# Nanobody replacements at a HicA toxin interface

The starting design is a nanobody (VHH) that sits against a Type II toxin-antitoxin system HicA family toxin, touching it with all three CDR loops. Every structure and binding effect described here is a computed prediction, and none is an experimental measurement.

Target sequence: MSKLPRGIRREKVIKAFKRAGWKVRPTRKGKRHTVMVKEGEQAILSIPRHKVIKPGTLRRLLEDAGLTIEEFLELCR

Starting nanobody: QLQLVESGGGLVQAGGSMRLSCAASRNIYRLLMGWHRQAPGKQRELVAKIYLERTSYADSVKGRFTISRDNTKNTVYLQMNSLKVEDTAVYYCAAEDLRYGLSYWGQGTQVTVSS

Modelled complex:
Amino acid sequence: MSKLPRGIRREKVIKAFKRAGWKVRPTRKGKRHTVMVKEGEQAILSIPRHKVIKPGTLRRLLEDAGLTIEEFLELCR
Amino acid sequence: QLQLVESGGGLVQAGGSMRLSCAASRNIYRLLMGWHRQAPGKQRELVAKIYLERTSYADSVKGRFTISRDNTKNTVYLQMNSLKVEDTAVYYCAAEDLRYGLSYWGQGTQVTVSS
Repeated sequence: MSKLPRGIRREKVIKAFKRAGWKVRPTRKGKRHTVMVKEGEQAILSIPRHKVIKPGTLRRLLEDAGLTIEEFLELCR
Repeated sequence: QLQLVESGGGLVQAGGSMRLSCAASRNIYRLLMGWHRQAPGKQRELVAKIYLERTSYADSVKGRFTISRDNTKNTVYLQMNSLKVEDTAVYYCAAEDLRYGLSYWGQGTQVTVSS
């Protein structure tokens, strides 16, 4: 049984979602979040600018991306 | 159920190239696809894997082998260049559905590299 990481670096999360086909959209100056979108998906991923992504935030992002934790961990390797 | 059928194996001289194919009976987009090999008297080892836009390789094949896929043909490929005698093995296509913990294996195809 795979567990959510207790904390994971923001850039690693973004890299994993890029590997799942999500792309970063340009954001306006001063925005606190990075927005990622994927062609054919209605959901968006709003990734906070904190250096470390908390487990609760990661869980929400994975739900929005339609990924299980096992799939996410594979994308992180 | 998922069926995997490997093709493209055979005899090749050292330094040569060979392309293996693995045809799947249904869509492979969300599957972790991989090539494994087993040489006589050795344990089966992972050679290469592809999941969405991520690929990875065993150290022994980096720079020489390339995994790729064509989702419209439900097919995964292994391009093997600069082949060595040590690459001689039965090569297996494998699929894993990480969402459900399901694994599927092909029957294997023999690759023999002669000096």

Numbering runs sequentially along each chain, with no antibody scheme. The nanobody covers a helical patch where the target's acidic E70, E71 and E74 lie beside its hydrophobic L75. From CDR1, R30 forms a salt bridge with target E71 and a hydrogen bond to the target G66 backbone, while L32 rests against target E74. From CDR3, L98 lies across all three glutamates, and R99 meets target T68 and E71.

In CDR2, K49 pairs with target E74, and Y51 hydrogen bonds to target E71 while lying against E71, E74 and L75. Binder L52 touches target A20 and L75, and binder E53 bonds backbone to backbone with target R19. Binder R54 reaches target R19, L75 and R77.

Each mutant is compared with the working design, meaning the best design up to that point.

## R54G/T55I

Predicted binding is improved by R54G/T55I, which becomes the working design. Binder R54 hydrogen bonds to the target R77 backbone and packs against L75, but it also holds a positive charge near target R19. Glycine gives up those contacts and only grazes R19. Relief of repulsion may outweigh the lost packing. Neither residue at binder position 55 makes a lasting contact here, though T55I could contribute indirectly.

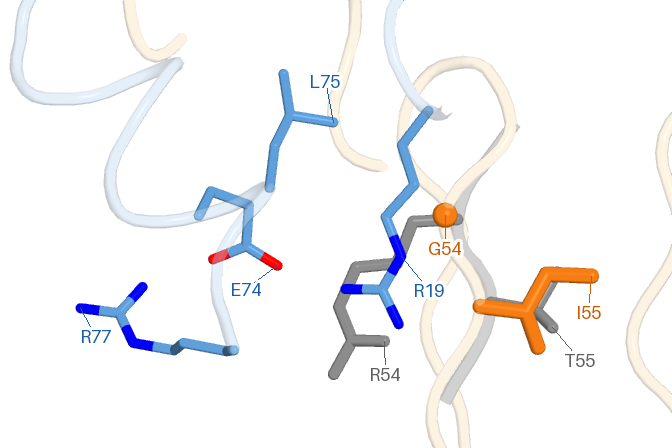
R54G/T55I beside target R19, E74, L75 and R77, with old side chains gray, new ones orange and target residues blue. In every panel, a dashed line is a polar contact in that particular model; the text follows the consensus of the predictions, so the two can differ.

## Y51L/L52Y

Y51L/L52Y outperforms the working design by a wide margin in silico, and both replacements are carried forward. Leucine at 51 keeps the packing against target E74 and L75. The new Y52 takes over the hydrogen bond to target E71 and reaches L67 as well as A20 and L75.

Elsewhere, binder Y29 gains a hydrogen bond to target K38, E53 meets target G21, and G54 bonds backbone to backbone with target R19. The loop appears to sit better as a whole, although the two replacements' shares cannot be separated.

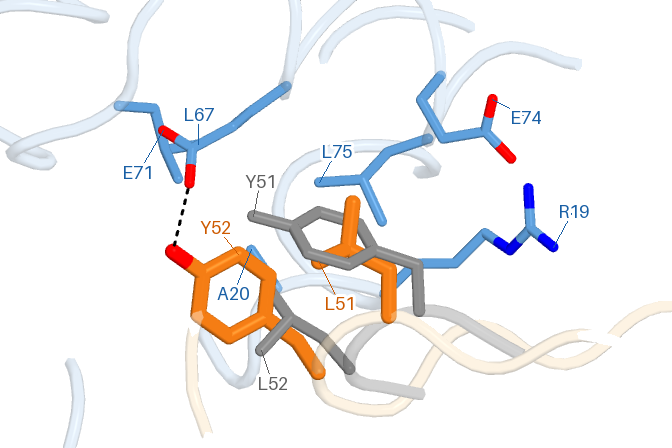
Y51L/L52Y with target R19, A20, L67, E71, E74 and L75.

## Y52W/R99Q

With Y52W/R99Q, predicted binding is sharply reduced, so the working design stays. Tryptophan holds none of the contacts of binder Y52, perhaps because its larger ring does not fit. Glutamine at 99 leaves target T68 and E71 and only brushes E74 and R77. It also removes a positive charge near an acidic surface, so either replacement could be costly.

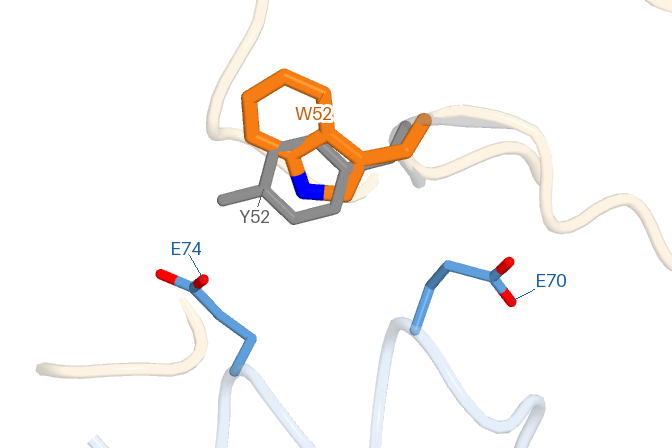
Y52W near target E70 and E74, with the old binder laid onto the new pose.

## E53L/I55W

The E53L/I55W mutant underperforms in silico and is set aside. In the working design, the backbones of binder E53 and I55 both hydrogen bond to target R19. The mutant docks differently, with L53 skimming target M1 and E70 and W55 skimming target T68. Since the whole pose changes, neither side chain can be singled out.

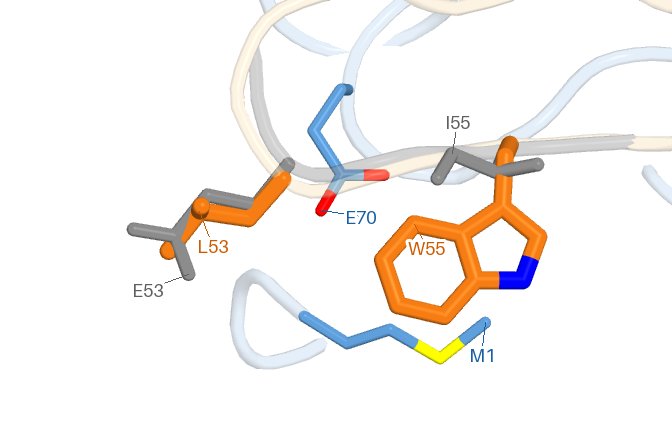
E53L/I55W near target M1 and E70, with the old binder superimposed on the new pose.

## G54R/L98P

G54R/L98P greatly reduces predicted binding and is not kept. Arginine at 54 recovers its contacts with target L75 and R77, but again brings like charge close to target R19. The backbone bonds from binder positions 54 and 55 to R19 disappear. Meanwhile, proline at 98 touches only target E71, where leucine spans E70, E71 and E74.

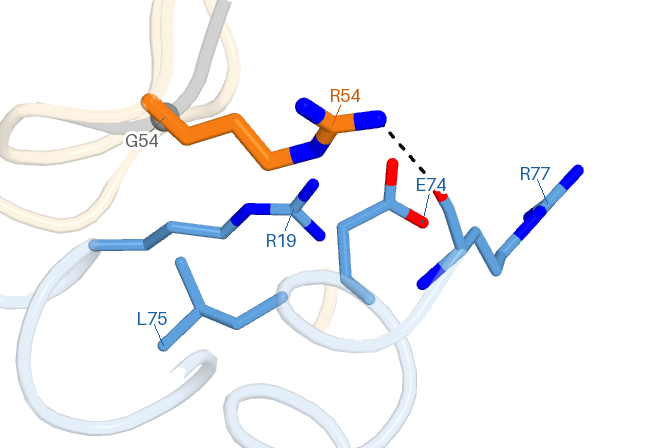
G54R with target R19, E74, L75 and R77.

## R30K/L51V

R30K/L51V underperforms heavily in silico, leaving the working design in place. Binder R30 engages both the target G66 backbone and E71, whereas lysine makes only glancing contact with E71. Arginine's broad guanidinium group can serve two partners at once, which lysine may be unable to do here. Valine at 51 is shorter than leucine and scarcely reaches target E74 and L75.

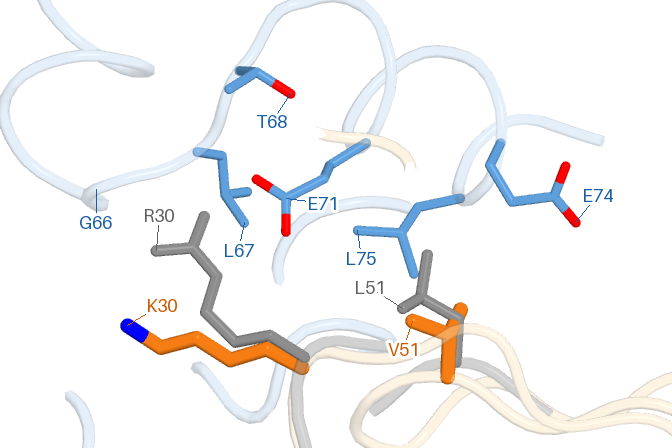
R30K/L51V among target G66, L67, T68, E71, E74 and L75.

## Y52I/L98T

Predicted binding is reduced for Y52I/L98T, and the pair is dropped. Isoleucine at 52 keeps target A20 but loses L67, L75 and the hydrogen bond to E71. Threonine at 98 only brushes target E70 and E71. Both side chains are smaller than those they replace, so lost surface coverage is a plausible cause.

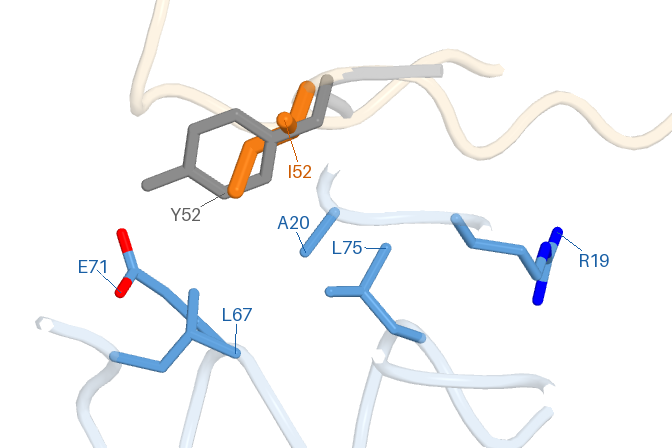
Y52I with target R19, A20, L67, E71 and L75.

## L31Y/G54F

L31Y/G54F leaves predicted binding essentially unchanged and is not adopted. Binder position 31 has no stable contact with either side chain. Phenylalanine at 54 lies against target R19 and L75, while the backbone bonds from binder 54 and 55 to R19 are lost. New packing may offset those bonds, which suggests that position 54 can accept uncharged bulk.

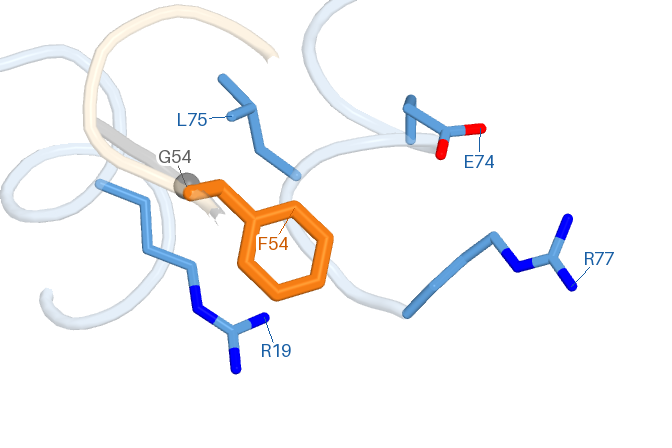
G54F beside target R19, E74, L75 and R77.

## L32V/L51Y

In silico, L32V/L51Y underperforms, so the working design stands. Valine at 32 still touches target E74. Tyrosine at 51 regains its hydrogen bond to target E71, but binder Y52 loses its own bond to E71 and its contact with target L67. The adjacent tyrosines may compete for one site, though a cost from the shorter valine is also possible.

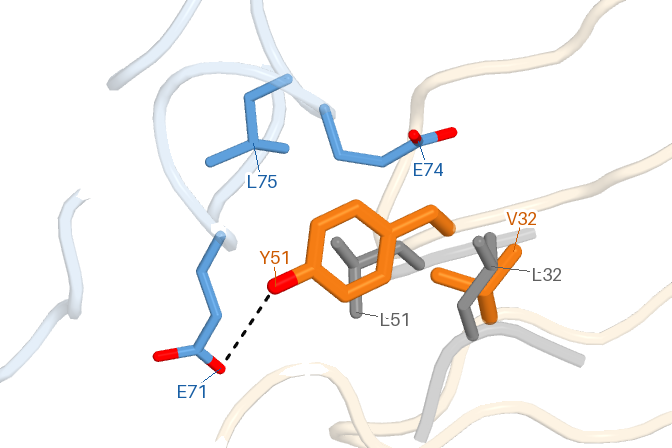
L32V/L51Y against target E71, E74 and L75.

## I55D/L98N

A large reduction in predicted binding follows I55D/L98N, and neither replacement is kept. Aspartate at 55 preserves the backbone bond to target R19. Asparagine at 98 retains target E70 and E71 but loses E74, and binder R99 comes away from target T68. Binder Y52 also loses its bond to E71. Leucine probably suits position 98 because it can cover the nonpolar stems of the glutamates.

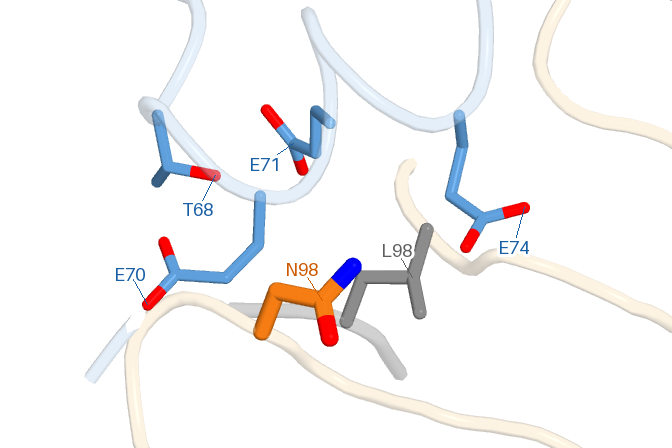
L98N with target T68, E70, E71 and E74.

## Y29V/I55E

For Y29V/I55E, predicted binding is about unchanged, and the working design is retained. Valine at 29 loses the hydrogen bond to target K38, and binder Y52 loses its bond to target E71, so neither bond seems essential. Glutamate at 55 keeps the bond to target R19, consistent with a backbone contact that depends little on the side chain.

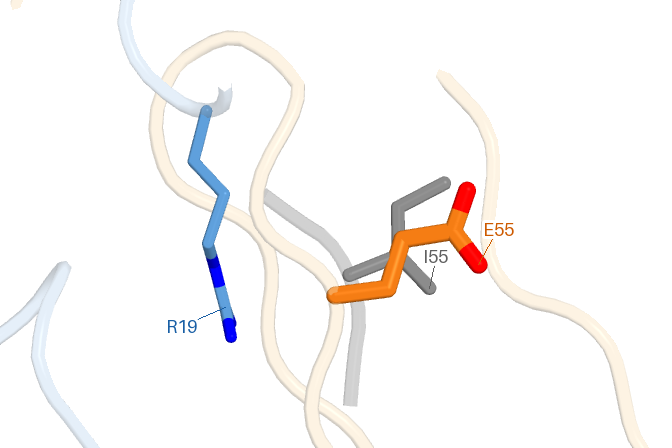
I55E next to target R19.

## Y52L/S56D

Y52L/S56D outperforms the working design in silico and takes its place. At binder position 56, serine's hydrogen bond to target R19 becomes a salt bridge from aspartate, albeit near the like charge of target E74. Leucine at 52 keeps only target A20, giving up L67, L75 and the bond to E71, and binder I55 loses its backbone bond to R19.

The salt bridge is the likeliest source of the gain, but S56D is not tested alone. The result does show that this design can do without tyrosine at 52.

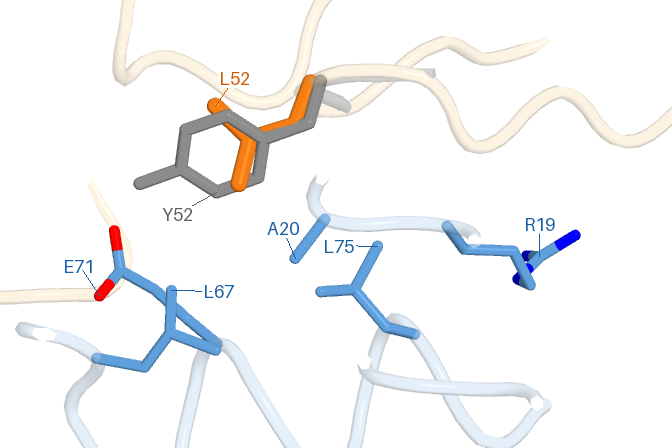
Y52L with target R19, A20, L67, E71 and L75.

## L32P/L51K

Predicted binding is strongly reduced by L32P/L51K, which is discarded. Both binder leucines lie against target E74 in the working design, and L51 also meets target L75. The mutant cannot be placed reliably, so its contacts offer no explanation. On general grounds, proline could distort the backbone, and lysine would put a charge against a hydrophobic spot.

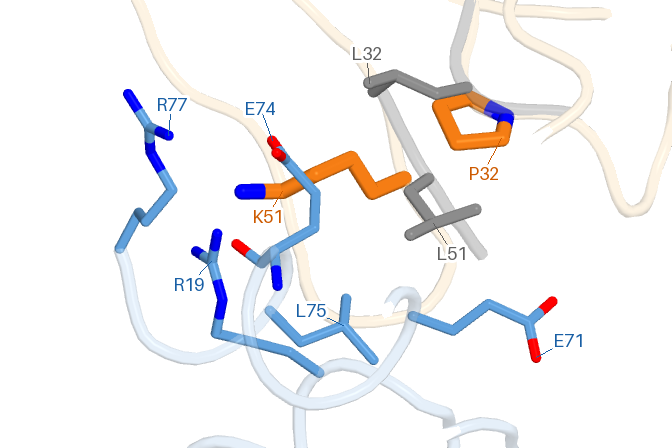
L32P/L51K laid onto the earlier design's pose, near target R19, E71, E74, L75 and R77.

## L51D/E53T

The L51D/E53T mutant underperforms severely in silico and goes no further. Its docking is also too uncertain to interpret. Aspartate at 51 would replace leucine's packing against target E74 and L75 with a negative charge beside the acidic helix, which is probably unfavorable. E53T might also disturb the contacts with target R19 and G21.

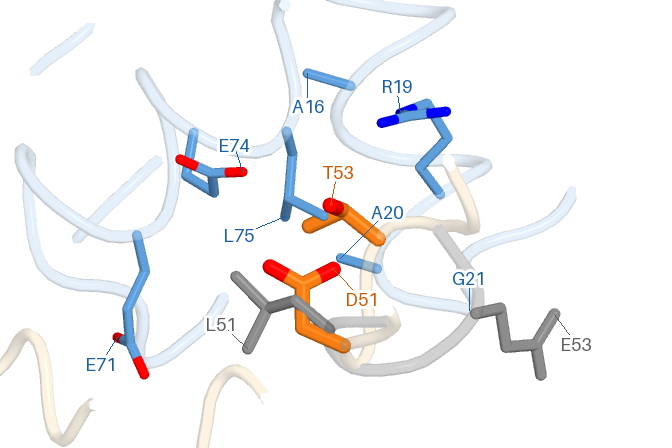
L51D/E53T placed on the earlier design's pose, with target R19, A20, G21, E71, E74 and L75.

## R30H/D56E

With R30H/D56E, predicted binding is much reduced, and the working design holds. Histidine at 30 loses the bond to target G66 and the salt bridge to E71, which it now only grazes. Glutamate at 56 loses the salt bridge to target R19 yet remains near target E74. Keeping the charge does not keep the pairing, presumably because side chain length matters too.

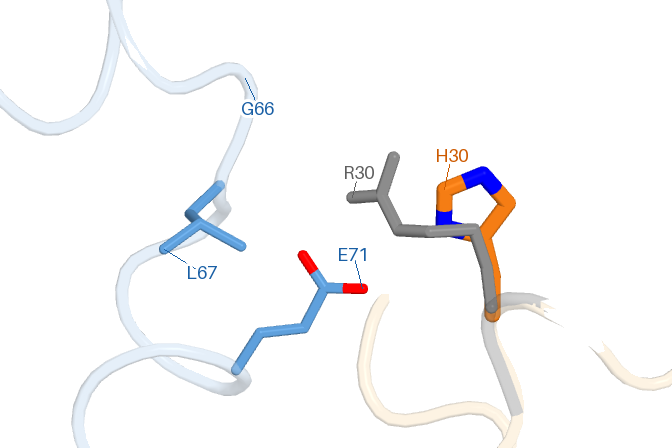
R30H beside target G66, L67 and E71.

## E53G/L98P

E53G/L98P underperforms by a large margin in silico and is left behind. Glycine at 53 preserves the backbone bond to target R19 but no longer meets target G21. Proline at 98 touches only target E70, and binder R99 loses target E71. Proline may be reshaping CDR3, while glycine could loosen CDR2.

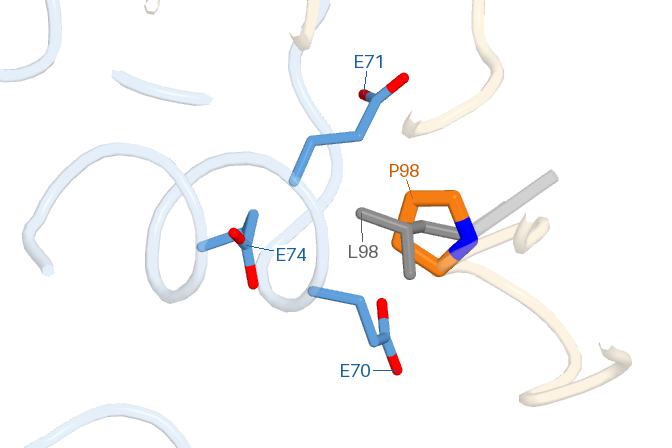
L98P against target E70, E71 and E74.

## L51Y/L98P

Predicted binding is greatly reduced for L51Y/L98P, so the working design remains. Tyrosine at 51 adds a hydrogen bond to target E71, and binder L52 regains target L75, but proline at 98 keeps only E71 of the three glutamates. L98P accompanies a large loss with three different partners, which implicates the proline even though it is never tested alone.

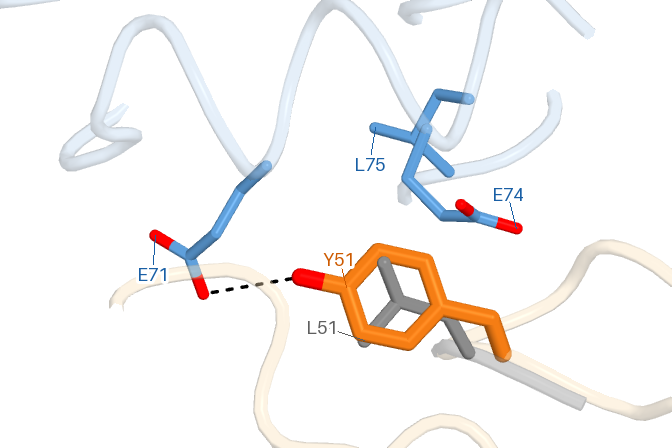
L51Y with target E71, E74 and L75.

## The resulting design

The best design overall is the one reached with Y52L/S56D. It differs from the start by Y51L/R54G/T55I/S56D, with position 52 back at its original leucine. It far outperforms the start in silico, and its interface is predicted with confidence.

Final nanobody: QLQLVESGGGLVQAGGSMRLSCAASRNIYRLLMGWHRQAPGKQRELVAKILLEGIDYADSVKGRFTISRDNTKNTVYLQMNSLKVEDTAVYYCAAEDLRYGLSYWGQGTQVTVSS

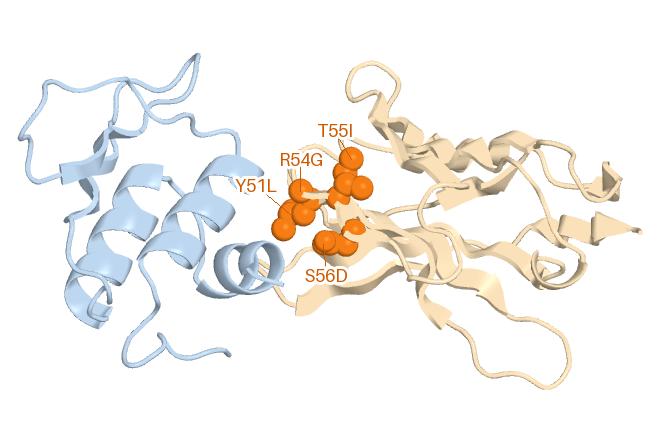
The whole final complex, with the target pale blue, the binder pale orange and side chains that differ from the start as orange spheres.

## What this target wants from a binder

Because the replacements come in pairs, preferences at single positions are inferences. On the target's acidic helix, the predictions favor leucine packing flanked by positive charges. Binder L98 covers target E70, E71 and E74, L51 covers target E74 and L75, and L32 adds contact with E74. Around them, binder R30 links target E71 and G66, K49 pairs with target E74, and R99 rests against target T68 and E71.

Near target R19, the predictions favor backbone hydrogen bonds from binder 53 and 54, an uncharged residue at 54, and aspartate at 56. Binder position 52 works with leucine or tyrosine against target A20, while 29, 31 and 55 appear more tolerant.

The modelled results argue against proline or small polar residues at binder 98, lysine or histidine at 30, and charged residues, valine or tyrosine at 51. Proline at 32, tryptophan at 52, arginine at 54, glutamate at 56 and glutamine at 99 also belong to less favored designs.